Client: The site on PurS, a phosphoribosylformylglycinamidine synthase subunit from Synechococcus, is mostly helical and crowds acidic side chains together with arginines. How can an antibody pair with one charge without repelling its neighbour?

The target is: MPRYQARVLVNLRSSVLDPAGEATRSAAFRLGVDGVSKLRIGKAVELELEAPDEDEARRRLELLSDRLLANPVIENWTLELQQA

The starting Fv is: VH: EVQLQESGPSLVKPSQTLSLTCSVTGDSITESIWSWIRKFPGNKLEYMGYISPSGITDYHPSLKSRISITRDTSKNQYYLQLNSVTTEDTATYYCARRYGGYWGQGTSVTVSS VL: DIVLTQSPATLSVTPGDSVSLSCRASQSVNKDLHWYQQKSHESPRLLIKYATTLHSGIPSRFSGSGSGTDFTLSINSVETEDFGMYFCQQSNSSLYTFGGGTKLEIK

Predicted complex (target, then binder):
């Protein structure tokens, strides 16, 4: 059965305030790093799975991401997938 | 085998709300992403939007002000509601599962006085 | 958002001919490009997924190629049941878009 490597990037929705991102942006200005107009912080989840094909791998990973890896009310996610 | 079937009225008057049902067998609607797609006269296809396993929706930008996709998990059905229709909404409407190539047979809807 | 332009709009052929249908994306969709066939009064039928992968149950005379912005559906030795509409569809965005279609018709 084919093996896939996946990365799920989870970020706050653009409409959701990101206090950690804004605090980091402020700290960047204090370090002398100018010109950062936008800074938002998220998480990356890396995993491997076995699935019969890429369609099924994506379906299962989307289910996992939507139900478990992200809080769907305040976060969105993106999926990067490749066959190992 | 996953099967989808659309149902609803074939004729809707302008300014009314179009309501369609997709009945799903062979899969749970809480375990996949489910979509509505329509085909206009002249064979143009438009992806209208989807509902996720957790119930989150997203819609084509041109439809966001008047579209709603909802579901009833106890009936294994999901729904399309399109408000304030015009003759430009005349189309064949399909429900589809995001992966695997599963589509309903389509239902023809005419918007006319 | 992501525009898919199919050409030609109409392709008239005799059974037994081999044909190629083009789909061009307005920005890279990587390999996230799929091909559908739709005959009159039928729902769309998935032929090729992820640019090159033949869907289960689809005859091997169908093949796909390309990546990024330029994609091709090829039909080797067209059969009478192959006449109908062909659409490309991208899934690089969660809100999918479709090409305008190519009509394959008998000459």
């Amino acid at each position: 059965m084919p093996r896939y490597q996946a990365r799920v990037l989870v970020n706050l929705r653009s409409s959701v305030l990101d206090p950690a991102g804004e605090a980091t942006r402020s700290a960047a200005f204090r370090l002398g790093v100018d010109g950062v107009s936008k800074l938002r912080i998220g998480k990356a989840v890396e995993l491997e799975l076995e699935a019969p094909d890429e369609d099924e791998a994506r379906r299962r990973l989307e289910l996992l991401s939507d139900r478990l890896l992200a809080n769907p009310v305040i976060e969105n996610w993106t999926l990067e997938l490749q066959q190992a | 085998e996953v099967q989808l079937q659309e149902s609803g009225p074939s004729l809707v008057k302008p300014s009314q709300t179009l309501s369609l049902t997709c009945s799903v067998t062979g899969d749970s609607i809480t375990e996949s992403i489910w979509s509505w797609i329509r085909k206009f006269p002249g064979n143009k296809l438009e992806y209208m939007g989807y509902i996720s396993p957790s119930g989150i929706t997203d819609y084509h930008p041109s439809l966001k002000s008047r579209i709603s996709i909802t579901r009833d998990t106890s009936k294994n059905q999901y729904y399309l509601q399109l408000n304030s229709v015009t003759t430009e909404d005349t189309a064949t409407y399909y429900c589809a599962r995001r992966y695997g190539g599963y589509w309903g047979q389509g239902t023809s809807v005419t918007v006319s006085s | 958002d992501i525009v898919l332009t199919q050409s030609p709009a109409t392709l008239s052929v005799t059974p037994g001919d081999s044909v190629s249908l083009s789909c061009r994306a307005s920005q890279s969709v990587n390999k996230d490009l799929h091909w559908y066939q739709q005959k009159s009064h039928e729902s769309p039928r998935l032929l090729i997924k992820y640019a090159t992968t033949l869907h289960s149950g689809i005859p091997s005379r169908f093949s796909g190629s390309g990546s990024g912005t330029d994609f091709t559906l090829s039909i080797n030795s067209v059969e009478t049941e192959d006449f109908g509409m062909y659409f490309c569809q991208q899934s690089n965005s969660s809100l999918y878009t479709f090409g305008g279609g190519t009509k394959l018709e008998i000459k």

Consultant: We can weigh that swap by swap. All structures and outcomes here come from computation, not experiment. Antibody residues are marked heavy or light and numbered sequentially along each chain; unmarked residues are the target's.

Client: Heavy Y99, in CDR-H3, lies against D55, R58, R59 and E62 and hydrogen-bonds to E62. What does heavy Y99D do?

Consultant: It ranks far worse than the start, with no reliable pose. Aspartate removes the ring and probably brings negative charge too near D55 and E62.

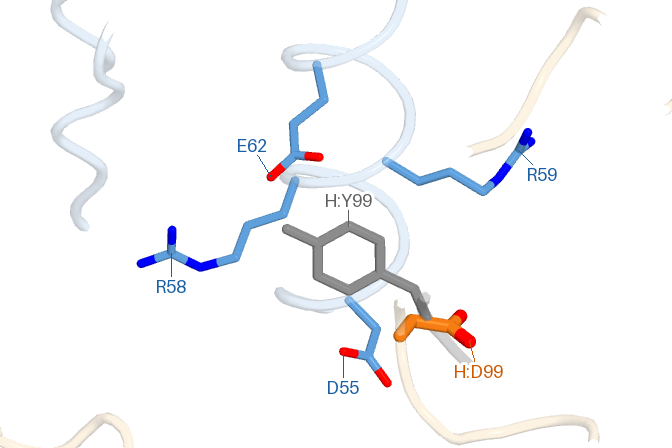
Heavy Y99D laid onto the earlier pose, with the old side chain gray, the new one orange, and target D55, R58, R59 and E62 blue. Only one of the repeated predictions is pictured each time, with dashes for its possible hydrogen bonds; the description keeps to bonds found in a majority of the models.

Client: And heavy Y99F, among those same neighbours?

Consultant: It is predicted to weaken binding greatly, and its placement is uncertain. Only the hydroxyl is missing, which suggests that the bond to E62 matters. The start remains the working design.

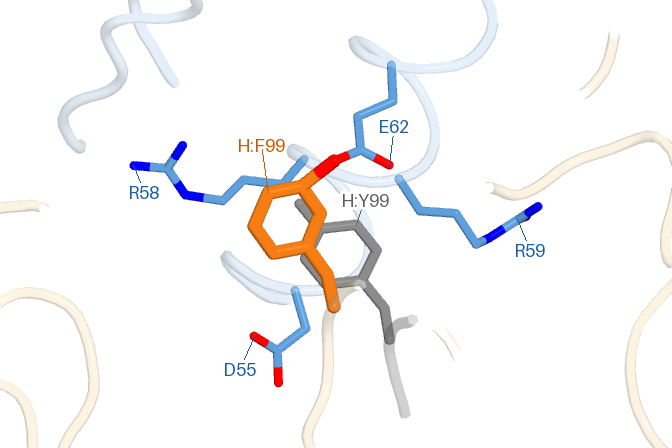
Heavy Y99F with target D55, R58, R59 and E62.

Client: Heavy P53 rests on L63 and D66, while light K31 pairs with E54 close to R58. What about heavy P53L + light K31N?

Consultant: That design ranks far worse and finds no convincing fit. Losing proline's rigidity in CDR-H2 or losing the salt bridge could be responsible; the two can't be separated.

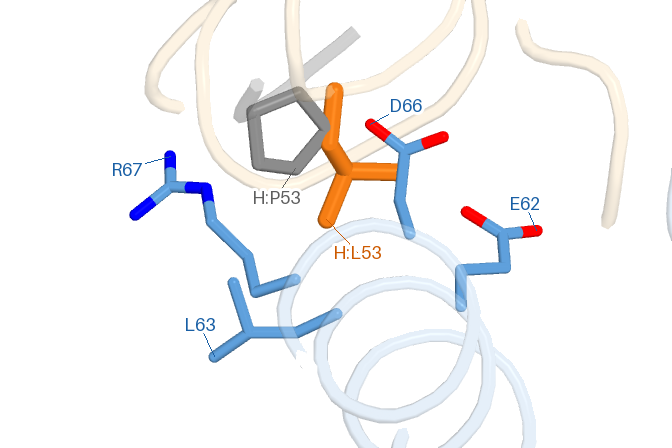
Heavy P53L with target E62, L63, D66 and R67.

Client: Light Y50, in CDR-L2, covers E54, D55 and R58 and hydrogen-bonds to D55. How does light Y50H fare?

Consultant: The predicted effect is negative, so tyrosine stays. There is no trustworthy pose, but the smaller ring may not span those three residues.

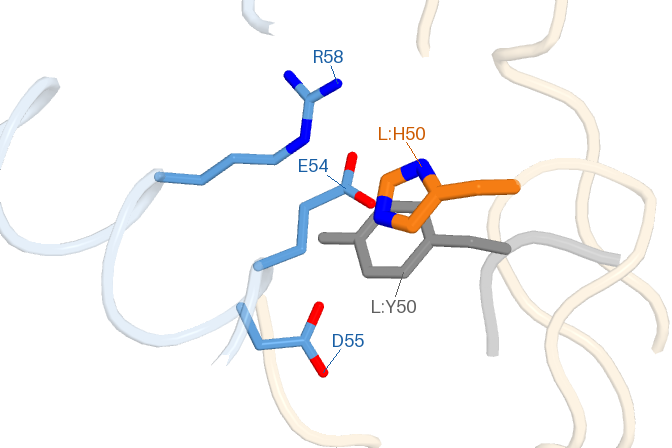
Light Y50H with target E54, D55 and R58.

Client: Heavy T30, in CDR-H1, hydrogen-bonds to R67 through backbone and side chain. What happens with heavy T30D?

Consultant: It ranks about the same and isn't kept. The backbone bond persists and a salt bridge replaces the other, perhaps gaining only what it costs to strip water from the charges.

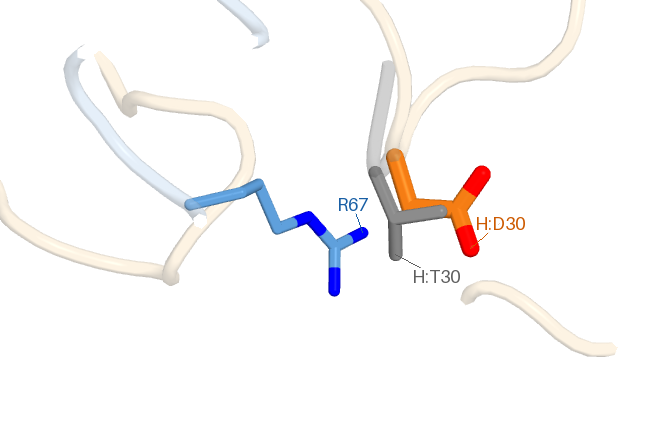
Heavy T30D with target R67.

Client: What of heavy Y99H, where tyrosine touches D55, R58 and R59 and bonds to E62?

Consultant: It is predicted to improve binding and becomes the working design. Histidine keeps those contacts, although heavy R98 loses its salt bridge to E62. A ring that can donate a hydrogen bond seems to be the requirement, which neither aspartate nor phenylalanine meets. The contacts don't explain histidine's edge over tyrosine.

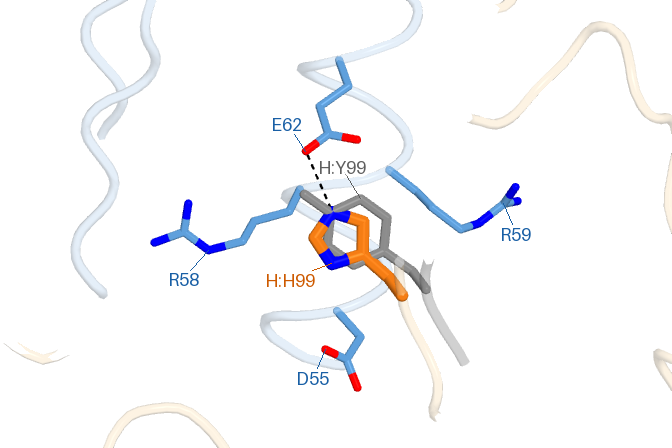
Heavy Y99H with target D55, R58, R59 and E62.

Client: Light S94, in CDR-L3, has no lasting contact with the target. What does light S94K do?

Consultant: This design is expected to be a stronger binder, and the swap is carried forward. Lysine lies against W77, on a strand, and hydrogen-bonds to its backbone. Its length probably bridges a gap that serine cannot.

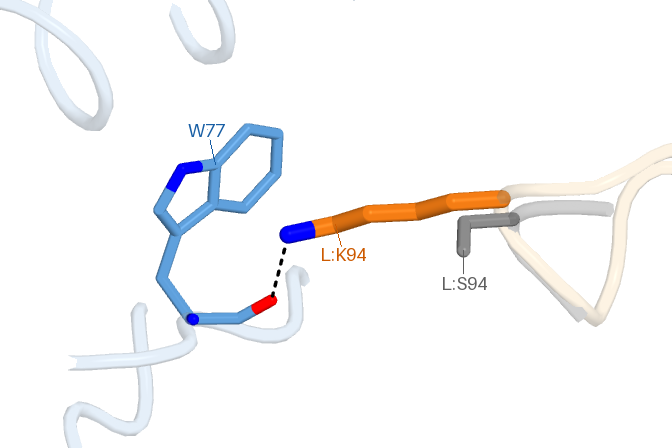
Light S94K with target W77.

Client: Heavy E31 makes a backbone hydrogen bond to R59, and light K31 now has no steady partner. What about heavy E31L + light K31Y?

Consultant: The pair ranks better, and both join the working design. Leucine meets L63, while the tyrosine has no consistent contact here. Added hydrophobic packing is a plausible reason, but neither swap can take the credit alone.

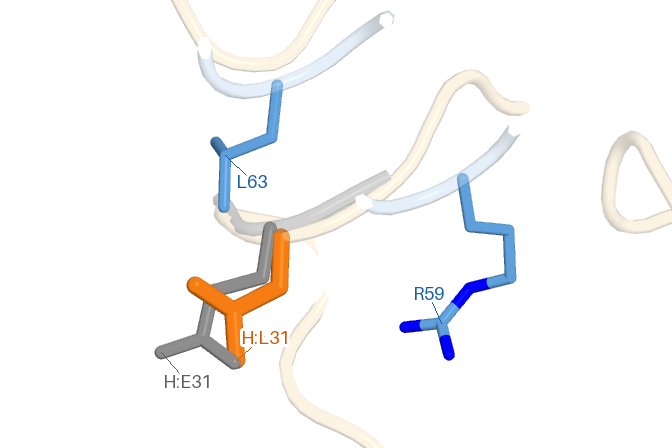
Heavy E31L with target R59 and L63.

Client: Heavy R97 leans on R59 despite their like charges. Light Y50 touches E54 and R58 and bonds to D55. How does heavy R97F + light Y50R do?

Consultant: It is predicted to impair binding severely and is dropped. No dependable pose emerges. The new arginine might be repelled by R58, or phenylalanine might disturb CDR-H3.

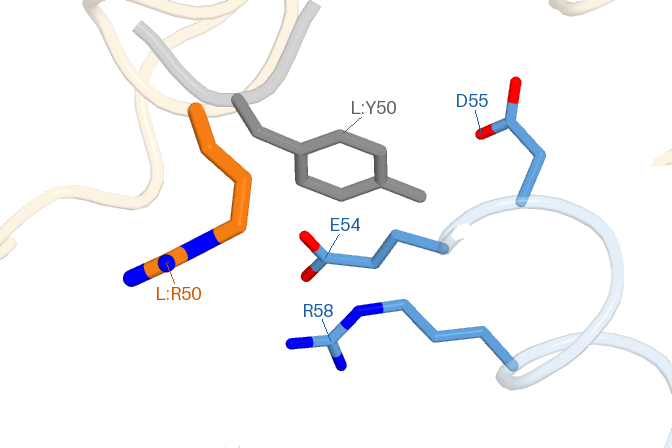
Light Y50R laid onto the earlier pose, with target E54, D55 and R58.

Client: Light D32, in CDR-L1, forms a salt bridge with R58. And light D32L?

Consultant: The predicted effect is positive, so leucine enters the working design. It only grazes R58, but light Y50 regains its packing against D55. Removing an acid near E54 and D55 may be worth more than the salt bridge.

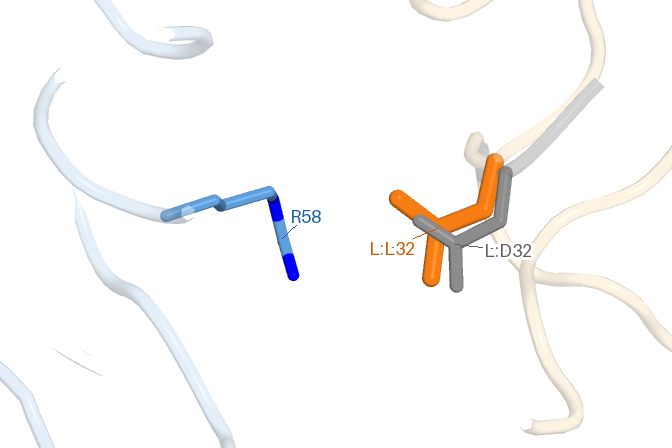
Light D32L with target R58.

Client: So light Y50 again covers E54, D55 and R58, with its bond to D55. What does light Y50M do?

Consultant: That is expected to be a weaker binder, so it is set aside. Methionine touches E54 and D55 but loses R58 and the hydrogen bond. Nearby contacts shift: heavy H99 and heavy G100 gain bonds to D55, heavy H99 leaves R58, and light K49 trades its salt bridge from D55 to D53. Tyrosine's broad ring and hydroxyl together appear to suit this spot.

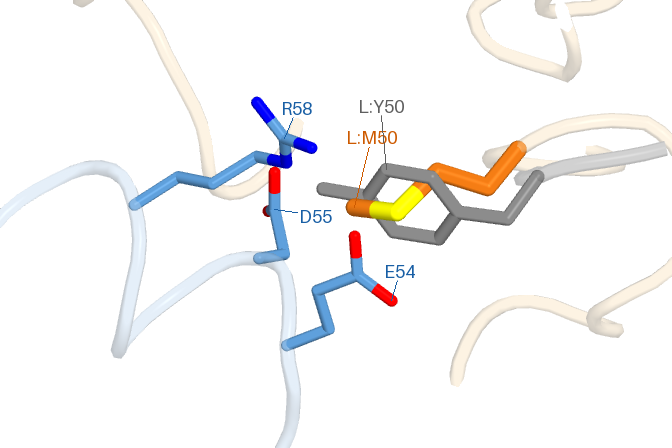
Light Y50M with target E54, D55 and R58.

Client: Heavy R97 still sits near the positive R59. What about heavy R97Y?

Consultant: It ranks far worse, and arginine stays. Tyrosine scarcely reaches R59, and heavy H99 loses its packing on D55, R58 and R59. The arginine may hold CDR-H3 in shape despite the apparent repulsion.

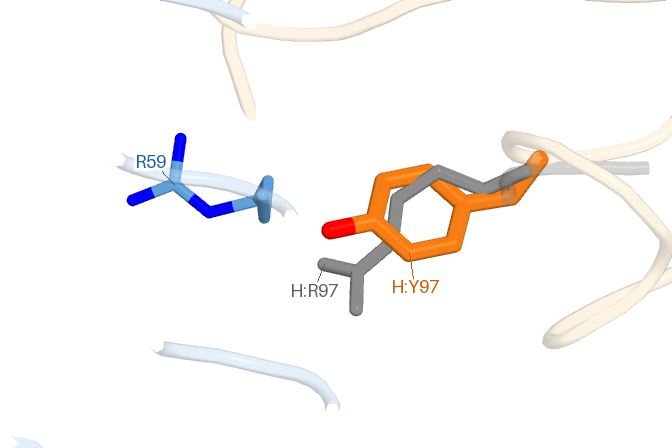
Heavy R97Y with target R59.

Client: Heavy S52 hydrogen-bonds to D66, and light K94 holds W77. What comes of heavy S52H + light K94L?

Consultant: The predicted effect is strongly negative, so neither is kept. Histidine touches D66 without bonding, and leucine hardly meets W77. Either lost hydrogen bond, or both, could account for it.

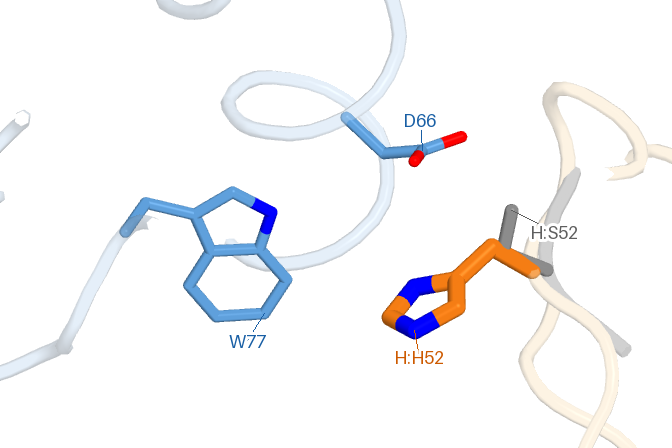
Heavy S52H, with target D66 and W77 drawn.

Client: In the working design, heavy L31 now shows just a backbone bond to R59. What does heavy L31F change?

Consultant: Predicted binding is essentially unchanged, and leucine stays. Phenylalanine makes the same backbone bond, which presumably depends little on the side chain.

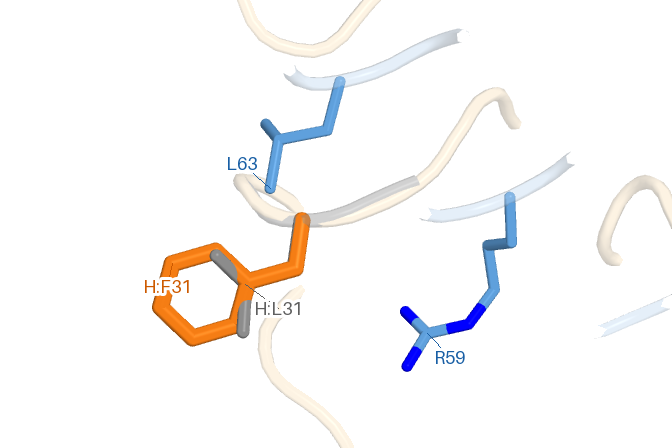
Heavy L31F with target R59 and L63.

Client: Heavy S32 sits against R59 and hydrogen-bonds to it. How about heavy S32E?

Consultant: It is predicted to weaken binding and isn't adopted. Glutamate forms a salt bridge with R59, and CDR-H3 gains bonds to D55, but heavy L31 loses its bond to R59 and light K49 lets go of D55. The longer side chain probably nudges the interface out of register.

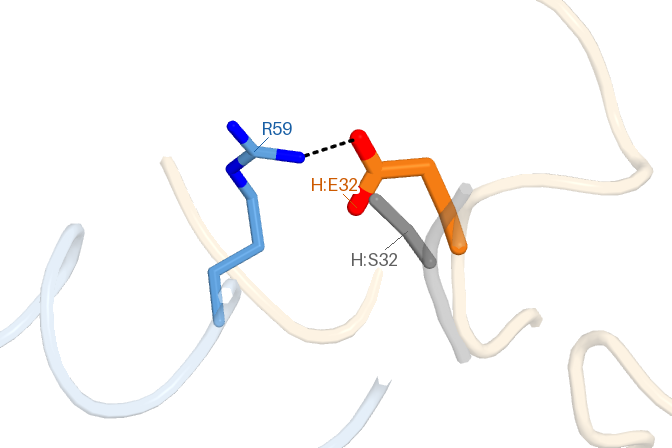
Heavy S32E with target R59.

Client: Light Y31 now rests on E54 and hydrogen-bonds to both E54 and R58. What does light Y31R do?

Consultant: It ranks level with the working design, which keeps tyrosine. Arginine pairs with E54 but comes close to R58, so attraction and repulsion may cancel.

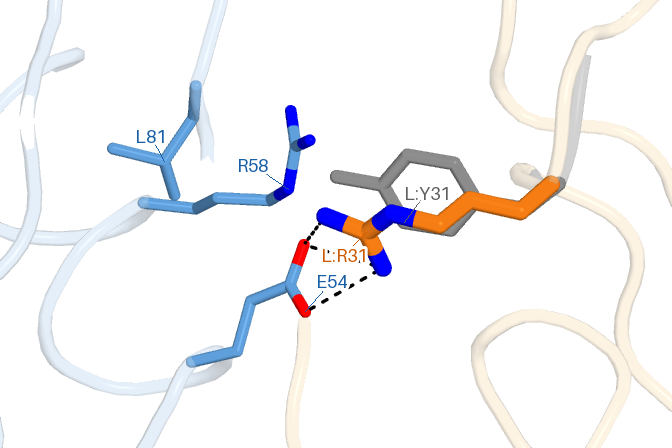
Light Y31R with target E54, R58 and L81.

Client: Heavy S54, in CDR-H2, bonds to D66 through backbone and side chain. And heavy S54D?

Consultant: That design is expected to be a much weaker binder. Aspartate keeps the backbone bond, touches D66, R67 and P72, and forms a salt bridge with R67. However, it replaces a hydroxyl donor with a negative charge beside D66, which likely outweighs those gains.

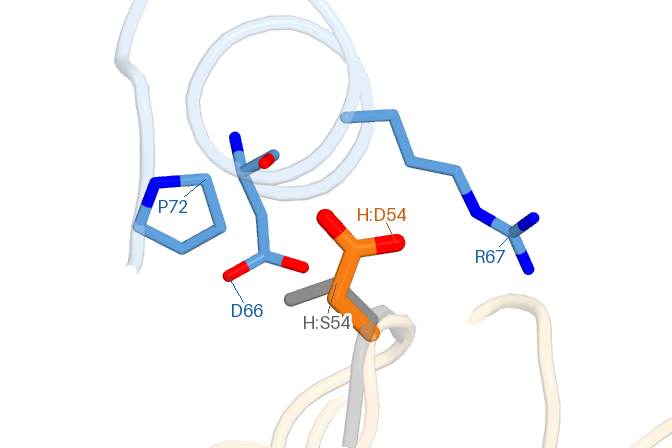
Heavy S54D with target D66, R67 and P72.

Client: Which design is best overall?

Consultant: The one carrying heavy E31L + heavy Y99H + light K31Y + light D32L + light S94K. It ranks far better than the start, and its interface is predicted with confidence.

Its sequence is: VH: EVQLQESGPSLVKPSQTLSLTCSVTGDSITLSIWSWIRKFPGNKLEYMGYISPSGITDYHPSLKSRISITRDTSKNQYYLQLNSVTTEDTATYYCARRHGGYWGQGTSVTVSS VL: DIVLTQSPATLSVTPGDSVSLSCRASQSVNYLLHWYQQKSHESPRLLIKYATTLHSGIPSRFSGSGSGTDFTLSINSVETEDFGMYFCQQSNSKLYTFGGGTKLEIK

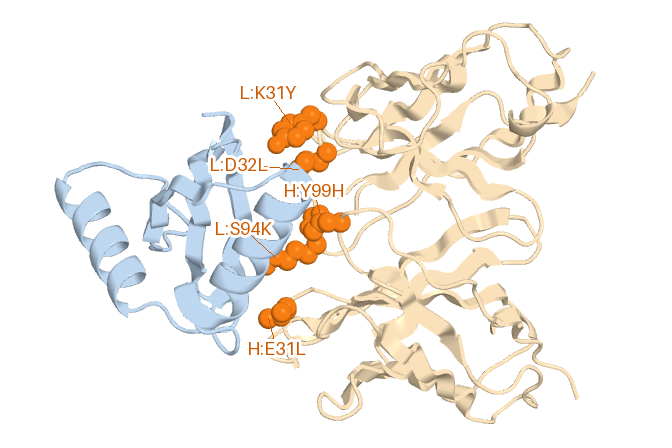
The final complex, with the target pale blue, the binder pale orange, and side chains that differ from the start as orange spheres.

Client: What does this target want from a binder?

Consultant: The predictions favor hydrogen-bonding rings over the charged stretch from E54 to E62: histidine at heavy 99 for E62, and tyrosine at light 50 for D55, with light K49 alongside. Around D66 they favor small hydroxyl donors and a rigid loop, most clearly heavy S54, since heavy S52 and heavy P53 change only in paired swaps. They also favor a small serine at heavy 32, arginine retained at heavy 97, an uncharged leucine at light 32, and a long lysine at light 94 reaching W77. Heavy 30, heavy 31 and light 31 allow some variation.

They argue against stripping the rings of their polar groups, placing an acid beside D66, and adding charge merely to gain a salt bridge. On this mixed surface, swaps that form a new salt bridge rank no better, and sometimes much worse.